The starting design is an 88-residue helical minibinder directed at uridine kinase from Microbacteriaceae. It is modelled lying across a target helix and the neighbouring loops, making contact through its second helix, the end of its fourth helix and its C-terminal loop. All structures and outcomes here come from computed predictions of the interface, and no affinity has been measured.

Target sequence: MTTRWAPAKRDTLRELANEIGHNYGRGRVIVAVDGPPGGSVATAGLADDLADALLESGLTAFRASVSAFSRRPEGAGRDAAPELDESVFRRVLIEPFRLGGSTGWVEAAYDAEADRPVESSWVTGPADAVLLVDGSDLSRAGLAGIWHYRVWVSADDDRPAARATASAVIDGTDPEHPRRRFDDAC

Starting binder sequence: SSEFPLVEKYITGEDFNKFMGKLANILIVAKNEEEYEEKLEEFKEEIQEAVEEKYPDISEEEAKKVAEEFVELATNAGGFSLEAFRNN

Modelled complex:
């Protein structure tokens, strides 16, 4: 899969995967692939590519999207945007994944378009595994303590706090040529 | 020796994953602890019936114990317990 990438893309994502593996190569690790609202294709795409890079480096990687745990709030109008059900997200994905061992989790809870629950397969993994979760606004207080590592995907600095506290910043404007940014020269 | 010998004997590969997924769905759809417990009892009956269908020589009493052991495994080792409701 990574053989189809441009050389610079391979180098960038291998470096990021190696950093994650070096710092968190033992146990169950949860990585956020975060970005501004409306950038779900870029964050999901980067999360998929990073999972491939992790697998290439010898780490087991799993994927989930915040959108698969989002539903229209009860009592909201039909035009209301889906919101992450944080309780369900923690109950059936985050907490089980974190327990480790033979503990399993699910990778989806809702079909946001149909506004209904889905039956998802129970997934298990080895003792050492990475879970990559894509979404937006993942540094918010309701998700505090979840992420070991958070990647911010954006060309712009229109979310300065979220960008400034991210573990890595990726300019993902062109998904074939992602570039890692280092904001502070001093 | 196994901690869950009845599950190992009677709930094989694909059935195990199917039942774990159904339990996760109960955690998704139940509105509170009371509804979770009600759905869990119904689910135990479903497991018991599936085991009896697949293993016709099993006694009703043993099939019930298989279902109870599965839920014990899933709630203690699988992370899908009543405590998940309280903490999340």
């Amino acid at each position: 899969m990574t053989t189809r990438w441009a050389p610079a893309k391979r180098d960038t994502l291998r470096e990021l995967a190696n950093e994650i593996g070096h710092n968190y190569g033992r146990g169950r690790v949860i990585v956020a692939v975060d970005g501004p609202p409306g950038g779900s294709v870029a964050t999901a795409g980067l999360a998929d590519d990073l999972a491939d890079a992790l697998l290439e480096s010898g780490l087991t990687a799993f994927r989930a999207s915040v959108s698969a745990f989002s539903r229209r709030p009860e009592g909201a109008g039909r035009d209301a945007a889906p919101e992450l059900d944080e309780s369900v997200f923690r109950r059936v994905l985050i907490e089980p994944f974190r327990l480790g061992g033979s503990t399993g989790w699910v990778e989806a809870a809702y079909d946001a378009e149909a506004d209904r629950p889905v039956e998802s397969s129970w997934v298990t993994g080895p003792a050492d595994a990475v879970l990559l979760v894509d979404g937006s606004d993942l540094s918010r207080a309701g998700l505090a303590g979840i992420w070991h590592y958070r990647v911010w995907v954006s060309a712009d600095d229109d979310r300065p706090a979220a960008r400034a506290t991210a573990s890595a910043v990726i300019d993902g404007t062109d998904p074939e040529h992602p570039r890692r940014r280092f904001d502070d020269a001093c | 020796s196994s901690e869950f010998p009845l599950v190992e004997k009677y709930i094989t590969g694909e059935d195990f994953n199917k039942f774990m997924g159904k339990l996760a769905n109960i955690l998704i759809v139940a509105k509170n602890e009371e509804e979770y417990e009600e759905k869990l009892e119904e689910f135990k009956e479903e497991i018991q019936e599936a085991v009896e269908e697949k293993y016709p020589d099993i006694s009703e009493e043993e099939a019930k114990k298989v279902a109870e052991e599965f839920v014990e495994l899933a709630t203690n080792a699988g992370g899908f317990s009543l405590e998940a409701f309280r903490n999340n």

From the binder's second helix, Phe16 and Met20 rest on target Trp122. Binder Leu27 and Ile28 cover target Val92, and binder Val29 meets target Pro117. The backbone of binder Ala77 hydrogen-bonds to target Thr103. In the binder's terminal loop, Phe80 lies against target Pro96 and Trp122, while Ala84, Phe85 and Asn88 gather around target Arg91. Each round makes two swaps in the parent, the best binder so far.

## Round 1: positions 28 and 80

Isoleucine 28 goes to lysine and phenylalanine 80 to leucine. In the parent, Ile28 sits against target Val92, Ala109 and Tyr110, and Phe80 against target Pro96 and Trp122. The pair is predicted to weaken binding greatly. No reliable pose emerges. Lysine would bring charge into a hydrophobic patch and leucine offers less surface than a ring, so either could be responsible.

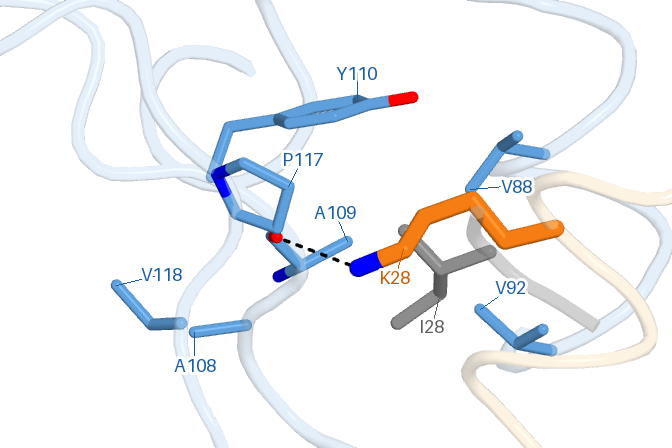
Isoleucine 28 to lysine near target Val92, Ala109 and Tyr110, with the old side chain gray, the new one orange and target residues blue. Dashes in these pictures mark polar contacts in a single prediction; some don't hold up in repeat predictions, and the text doesn't count them.

## Round 2: positions 16 and 24

Phenylalanine 16 and alanine 24, both on the second helix, each become methionine. Phe16 leans on target Trp122, while Ala24 only grazes target Val92 and Val106. Taken together, the swaps appear to disfavor binding in the model. The variant cannot be placed with confidence. Losing an aromatic partner for the tryptophan may matter, as may fitting a long chain into an alanine's space.

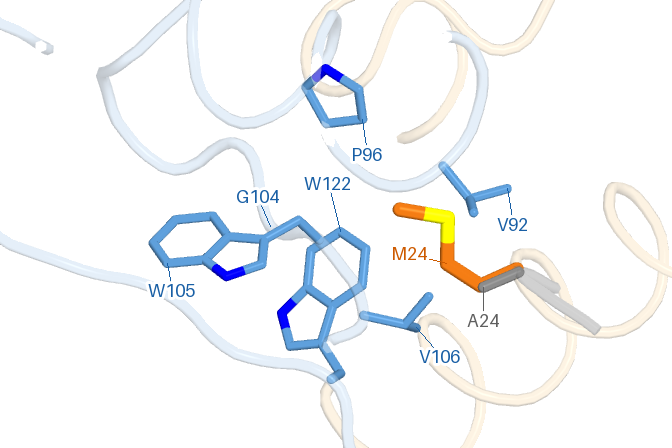
Alanine 24 to methionine among target Val92, Val106 and Trp122.

## Round 3: positions 84 and 88

The terminal loop takes alanine 84 to valine and asparagine 88 to serine. Both original residues touch target Arg91, and Asn88 also contacts target Arg90 and forms a backbone hydrogen bond with target Ser87. Against the parent, the variant's predicted binding is judged worse. Val84 still meets the arginine, but Ser88 makes no lasting contact. Binder Gly78 gains a backbone bond to target Gly104 as binder Ala77 loses its bond to target Thr103. The loosened C-terminus is a plausible cause.

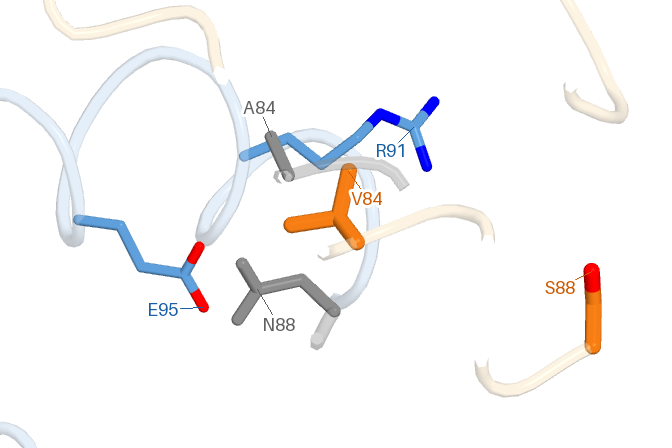
Asparagine 88 to serine and alanine 84 to valine near target Arg91 and Glu95, with the old binder laid onto the new pose.

## Round 4: positions 16 and 24

The swaps are phenylalanine 16 to leucine and alanine 24 to glycine, at the contact with target Trp122 and the light touch on target Val92 and Val106, respectively. They presumably make the binder far inferior to the parent in predicted binding. The model finds no dependable arrangement. Both remove nonpolar surface, and glycine may also destabilize the helix.

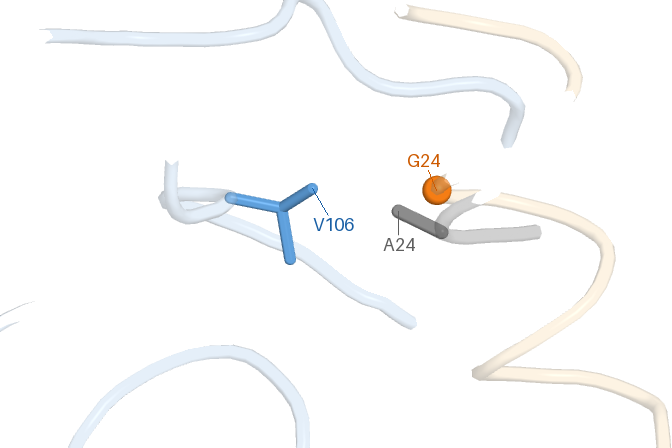
Alanine 24 to glycine beside target Val106.

## Round 5: positions 16 and 21

Phenylalanine 16 changes to tyrosine and glycine 21 to lysine. Phe16 rests on target Trp122, and Gly21 skims target Ser120 and Trp122. One would expect this variant to bind about as tightly as the parent, which stays in place. Tyr16 now brushes target Ser102 and Thr103 instead, and Lys21 keeps the glycine's faint contacts. The backbone bond to target Thr103 passes from binder Ala77 to Gly78, and binder Asn88 lets go of target Ser87 and Arg90. Neither the original ring contact nor those terminal contacts seem indispensable.

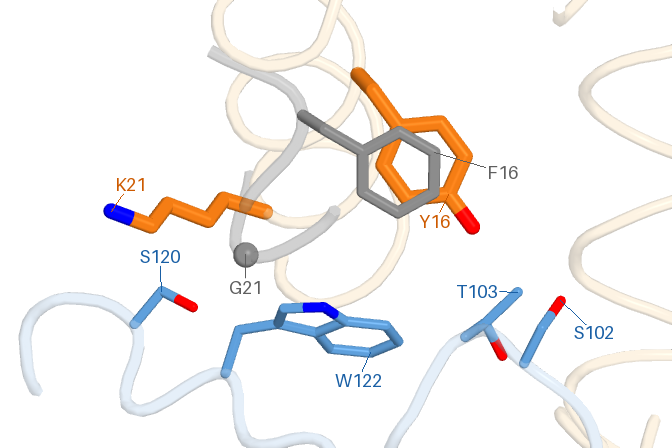
Glycine 21 to lysine and phenylalanine 16 to tyrosine, with target Ser102, Thr103, Ser120 and Trp122.

## Round 6: positions 17 and 84

Asparagine 17, which grazes target Trp122, becomes aspartate, and alanine 84, which lies on target Arg91, becomes isoleucine. The combination weakens predicted binding. The resulting pose is too uncertain to read. A charge beside the tryptophan could be costly, and so could a branched side chain at 84, a feature shared with round 3.

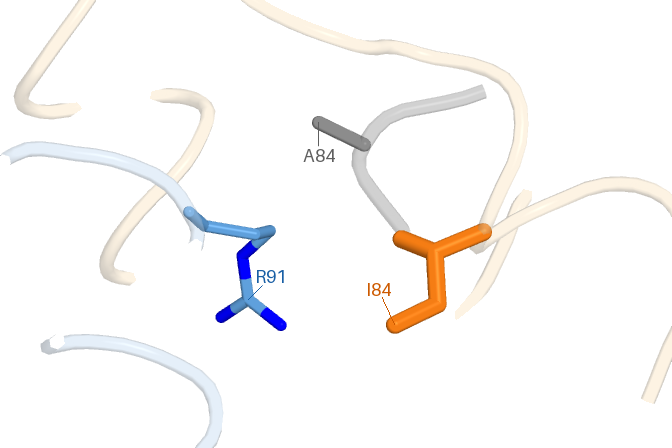
Alanine 84 to isoleucine beside target Arg91, with the variant laid onto the parent's pose.

## Round 7: positions 24 and 78

This round pairs alanine 24 to glutamate with glycine 78 to aspartate. Ala24 lightly touches target Val92 and Val106, and Gly78, ending the fourth helix, lightly touches target Pro96, Thr103 and Gly104. Together the swaps appear strongly unfavorable to modelled binding. No trustworthy complex is obtained. Both put carboxylates where small residues approach the target, probably with little room or water to accommodate them.

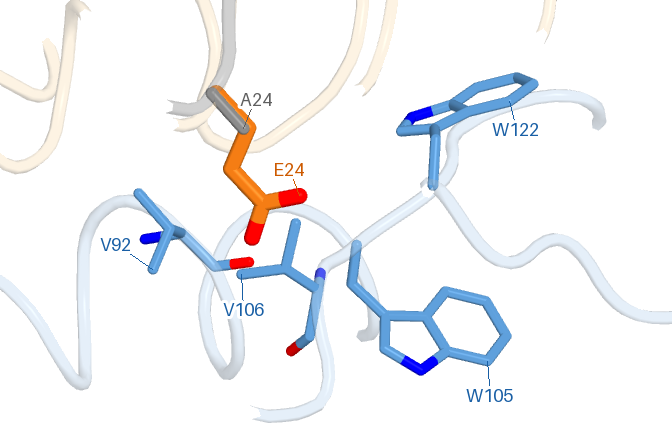
Alanine 24 to glutamate near target Val92, Val106 and Trp122, with the variant laid onto the parent's pose.

## Round 8: positions 27 and 78

Leucine 27 goes to phenylalanine and glycine 78 to asparagine. Leu27 covers target Val92 and bonds through its backbone to target Arg91, while Gly78 skirts target Pro96, Thr103 and Gly104. The variant's computed binding is judged worse than the parent's. Its placement is uncertain. The ring may fit the valine poorly, or position 78 may not tolerate a side chain, which would also agree with round 7.

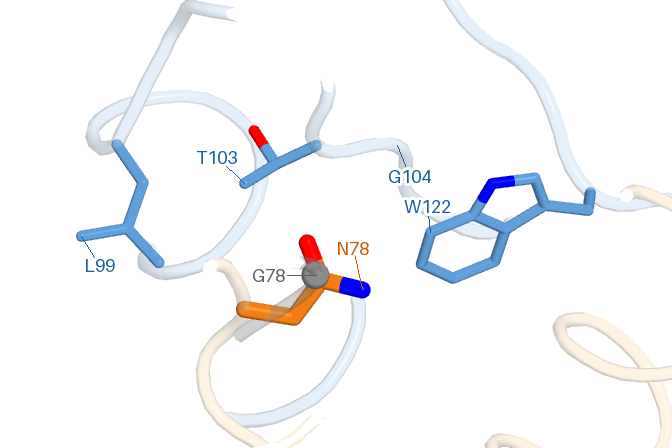
Glycine 78 to asparagine near target Thr103, Gly104 and Trp122.

## Round 9: positions 17 and 37

The swaps are asparagine 17 to glutamine and glutamate 37 to leucine. Asn17 just reaches target Trp122, and Glu37, on the third helix, has no persistent target contact. In predicted binding, the pair presumably makes the binder superior, and the variant becomes the parent.

Gln17 still only grazes the tryptophan, and Leu37 stays off the target. The gains lie elsewhere: the backbone of binder Gly78 bonds to target Gly104 and Trp122, and binder Ala77 trades its bond with target Thr103 for one with Ser102. Contacts at the swapped sites do not explain this. Glutamine and leucine both suit helices, so a subtle structural effect is possible.

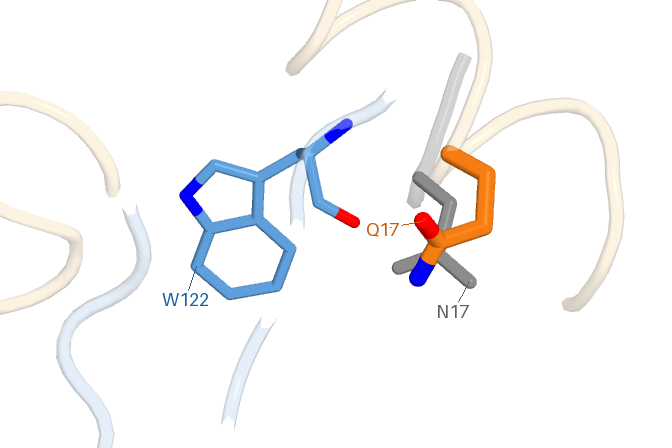
Asparagine 17 to glutamine beside target Trp122.

## Round 10: positions 77 and 85

Alanine 77 becomes phenylalanine and phenylalanine 85 becomes isoleucine. Ala77 makes a backbone bond to target Ser102, and Phe85 lies along target Arg91. One would expect the variant to bind more weakly than the parent. Phe77 loses the bond and merely brushes target Thr103, while Ile85 retains the arginine contact. A new salt bridge from binder Lys31 to target Glu74 evidently does not compensate. Bulk at 77 may hold the backbone away from the target loop, though the lost ring at 85 could contribute.

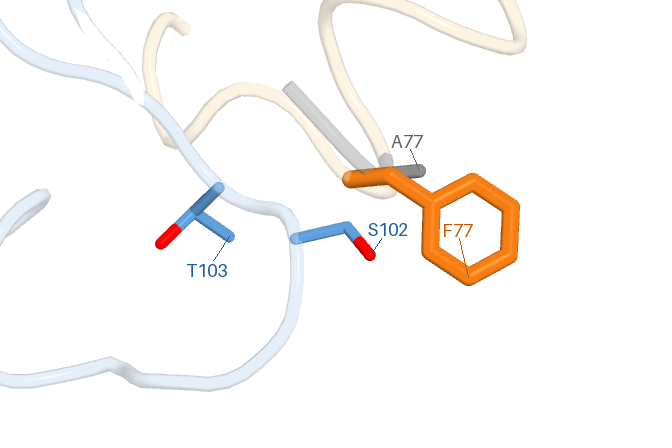
Alanine 77 to phenylalanine next to target Ser102 and Thr103.

## Round 11: positions 77 and 87

Alanine 77, bonded to target Ser102, changes to valine, and asparagine 87, a terminal-loop residue with no stable target contact, changes to proline. The pair is predicted to weaken binding. Val77 gives up the bond and only skims target Ser102 and Thr103, and Pro87 remains out of contact. The parallel with round 10 suggests that 77 should be small, although proline may also constrain the tail.

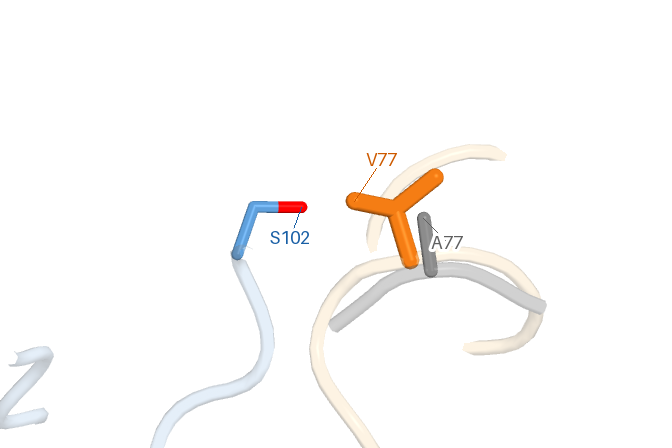
Alanine 77 to valine beside target Ser102.

## Round 12: positions 65 and 76

The fourth helix takes lysine 65 to glutamate and asparagine 76 to glycine. Neither original residue contacts the target consistently. Taken together, the swaps appear to favor binding in the model, and both are carried forward into a new parent.

Glu65 makes no contact, and Gly76 lightly touches target Thr103. Binder Ile28 gains a backbone bond to target Arg91 and binder Phe80 now meets target Trp105, while binder Ala77 loses its bond to target Ser102. Glycine may let the helix end turn more freely and reseat the following loop, but the charge reversal at 65 cannot be excluded as the cause.

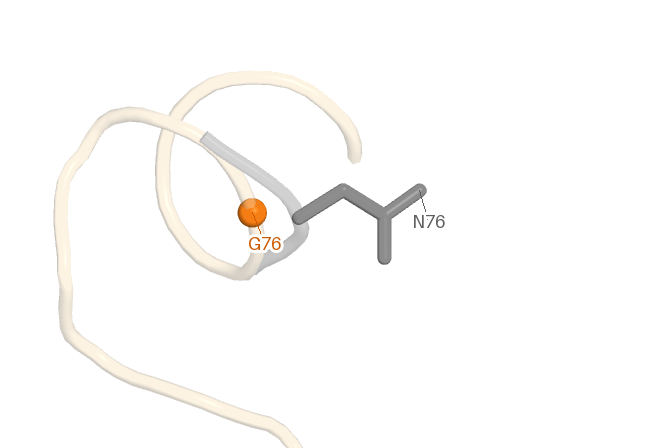
Asparagine 76 to glycine, with no target residue close enough to be drawn.

## Round 13: positions 16 and 24

Phenylalanine 16, resting on target Trp122, goes to isoleucine, and alanine 24, grazing target Val92 and Val106, goes to leucine. The variant's predicted binding is judged far worse than the parent's. No convincing pose is found. As in rounds 2 and 4, loss of the ring at 16 coincides with a size change at 24, so their effects cannot be separated.

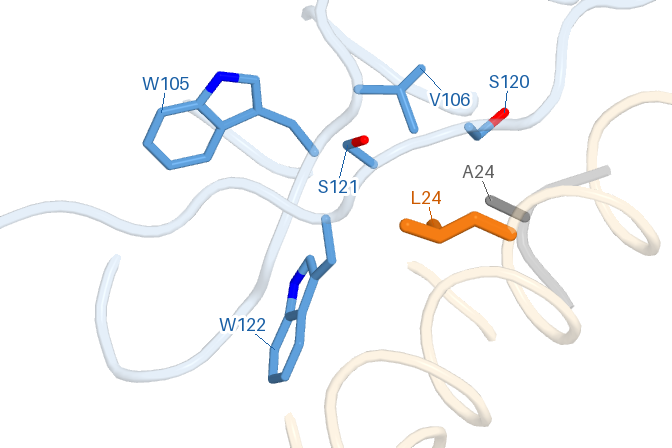
Alanine 24 to leucine near target Trp105, Val106 and Trp122.

## Round 14: positions 80 and 88

Phenylalanine 80 becomes tyrosine and asparagine 88 becomes lysine. Phe80 now nestles among target Val92, Trp105 and Trp122, and Asn88 touches target Arg90 and makes a backbone bond to target Ser87. The swaps presumably leave the binder far inferior in predicted binding. The complex cannot be modelled reliably. The tyrosine hydroxyl may be buried without a partner, and the lysine may be repelled by the target's arginines.

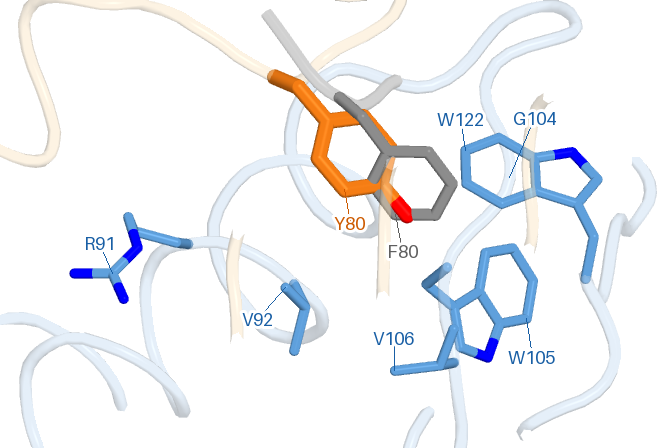
Phenylalanine 80 to tyrosine among target Val92, Trp105 and Trp122.

## Round 15: positions 24 and 80

Alanine 24 changes to glycine and phenylalanine 80 to tyrosine. Ala24 skims target Val92 and Val106, while Phe80 contacts target Val92, Trp105 and Trp122. One would expect this variant to bind much more weakly than the parent. It too lacks a credible pose. Each swap has already appeared in a large predicted loss with a different partner, which casts suspicion on both without isolating either.

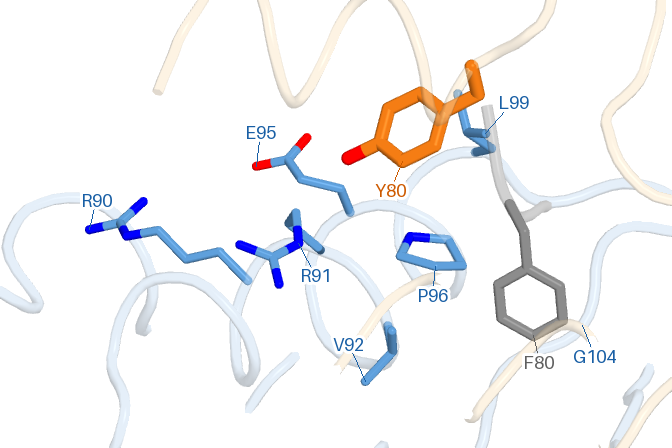
Phenylalanine 80 to tyrosine near target Arg91, Val92 and Pro96, with the variant laid onto the parent's pose.

## The final design and the target's preferences

The best design is the round 12 variant, carrying asparagine 17 to glutamine, glutamate 37 to leucine, lysine 65 to glutamate and asparagine 76 to glycine. It is predicted to bind far better than the start, with a confidently modelled interface.

Final binder sequence: SSEFPLVEKYITGEDFQKFMGKLANILIVAKNEEEYLEKLEEFKEEIQEAVEEKYPDISEEEAKEVAEEFVELATGAGGFSLEAFRNN

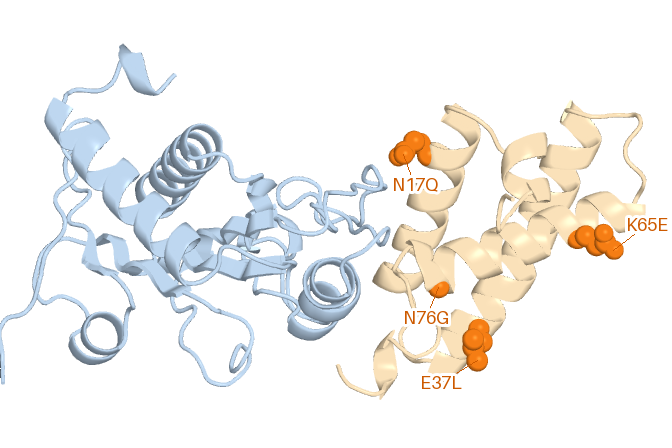
The final complex, with the target pale blue, the binder pale orange and side chains that differ from the start as orange spheres.

The predictions favor a hydrophobic centre, with binder Leu27 and Ile28 over target Val92, Val29 on target Pro117, and Phe80 among target Val92, Trp105 and Trp122. Binder Met20 and Phe16 also cover target Trp122, and tyrosine seems tolerated at 16. Around target Arg91, the favored arrangement has backbone bonds from binder Leu27 and Ile28 and packing from binder Ala84 and Phe85, with Asn88 reaching target Ser87 and Arg90.

Small residues are preferred at the closest approaches: alanine at binder positions 24 and 77, and glycine at 78. The backbones of the last two bond to those of target Thr103 and Gly104. The predicted gains come from swaps at or beyond the interface's edge that preserve this core.

The predictions argue against charge at binder positions 24, 28 and 78, extra bulk at 24, 77, 78 and 84, glycine at 24, and leucine or tyrosine at 80. Because every swap is tested in a pair, each of these preferences remains an inference.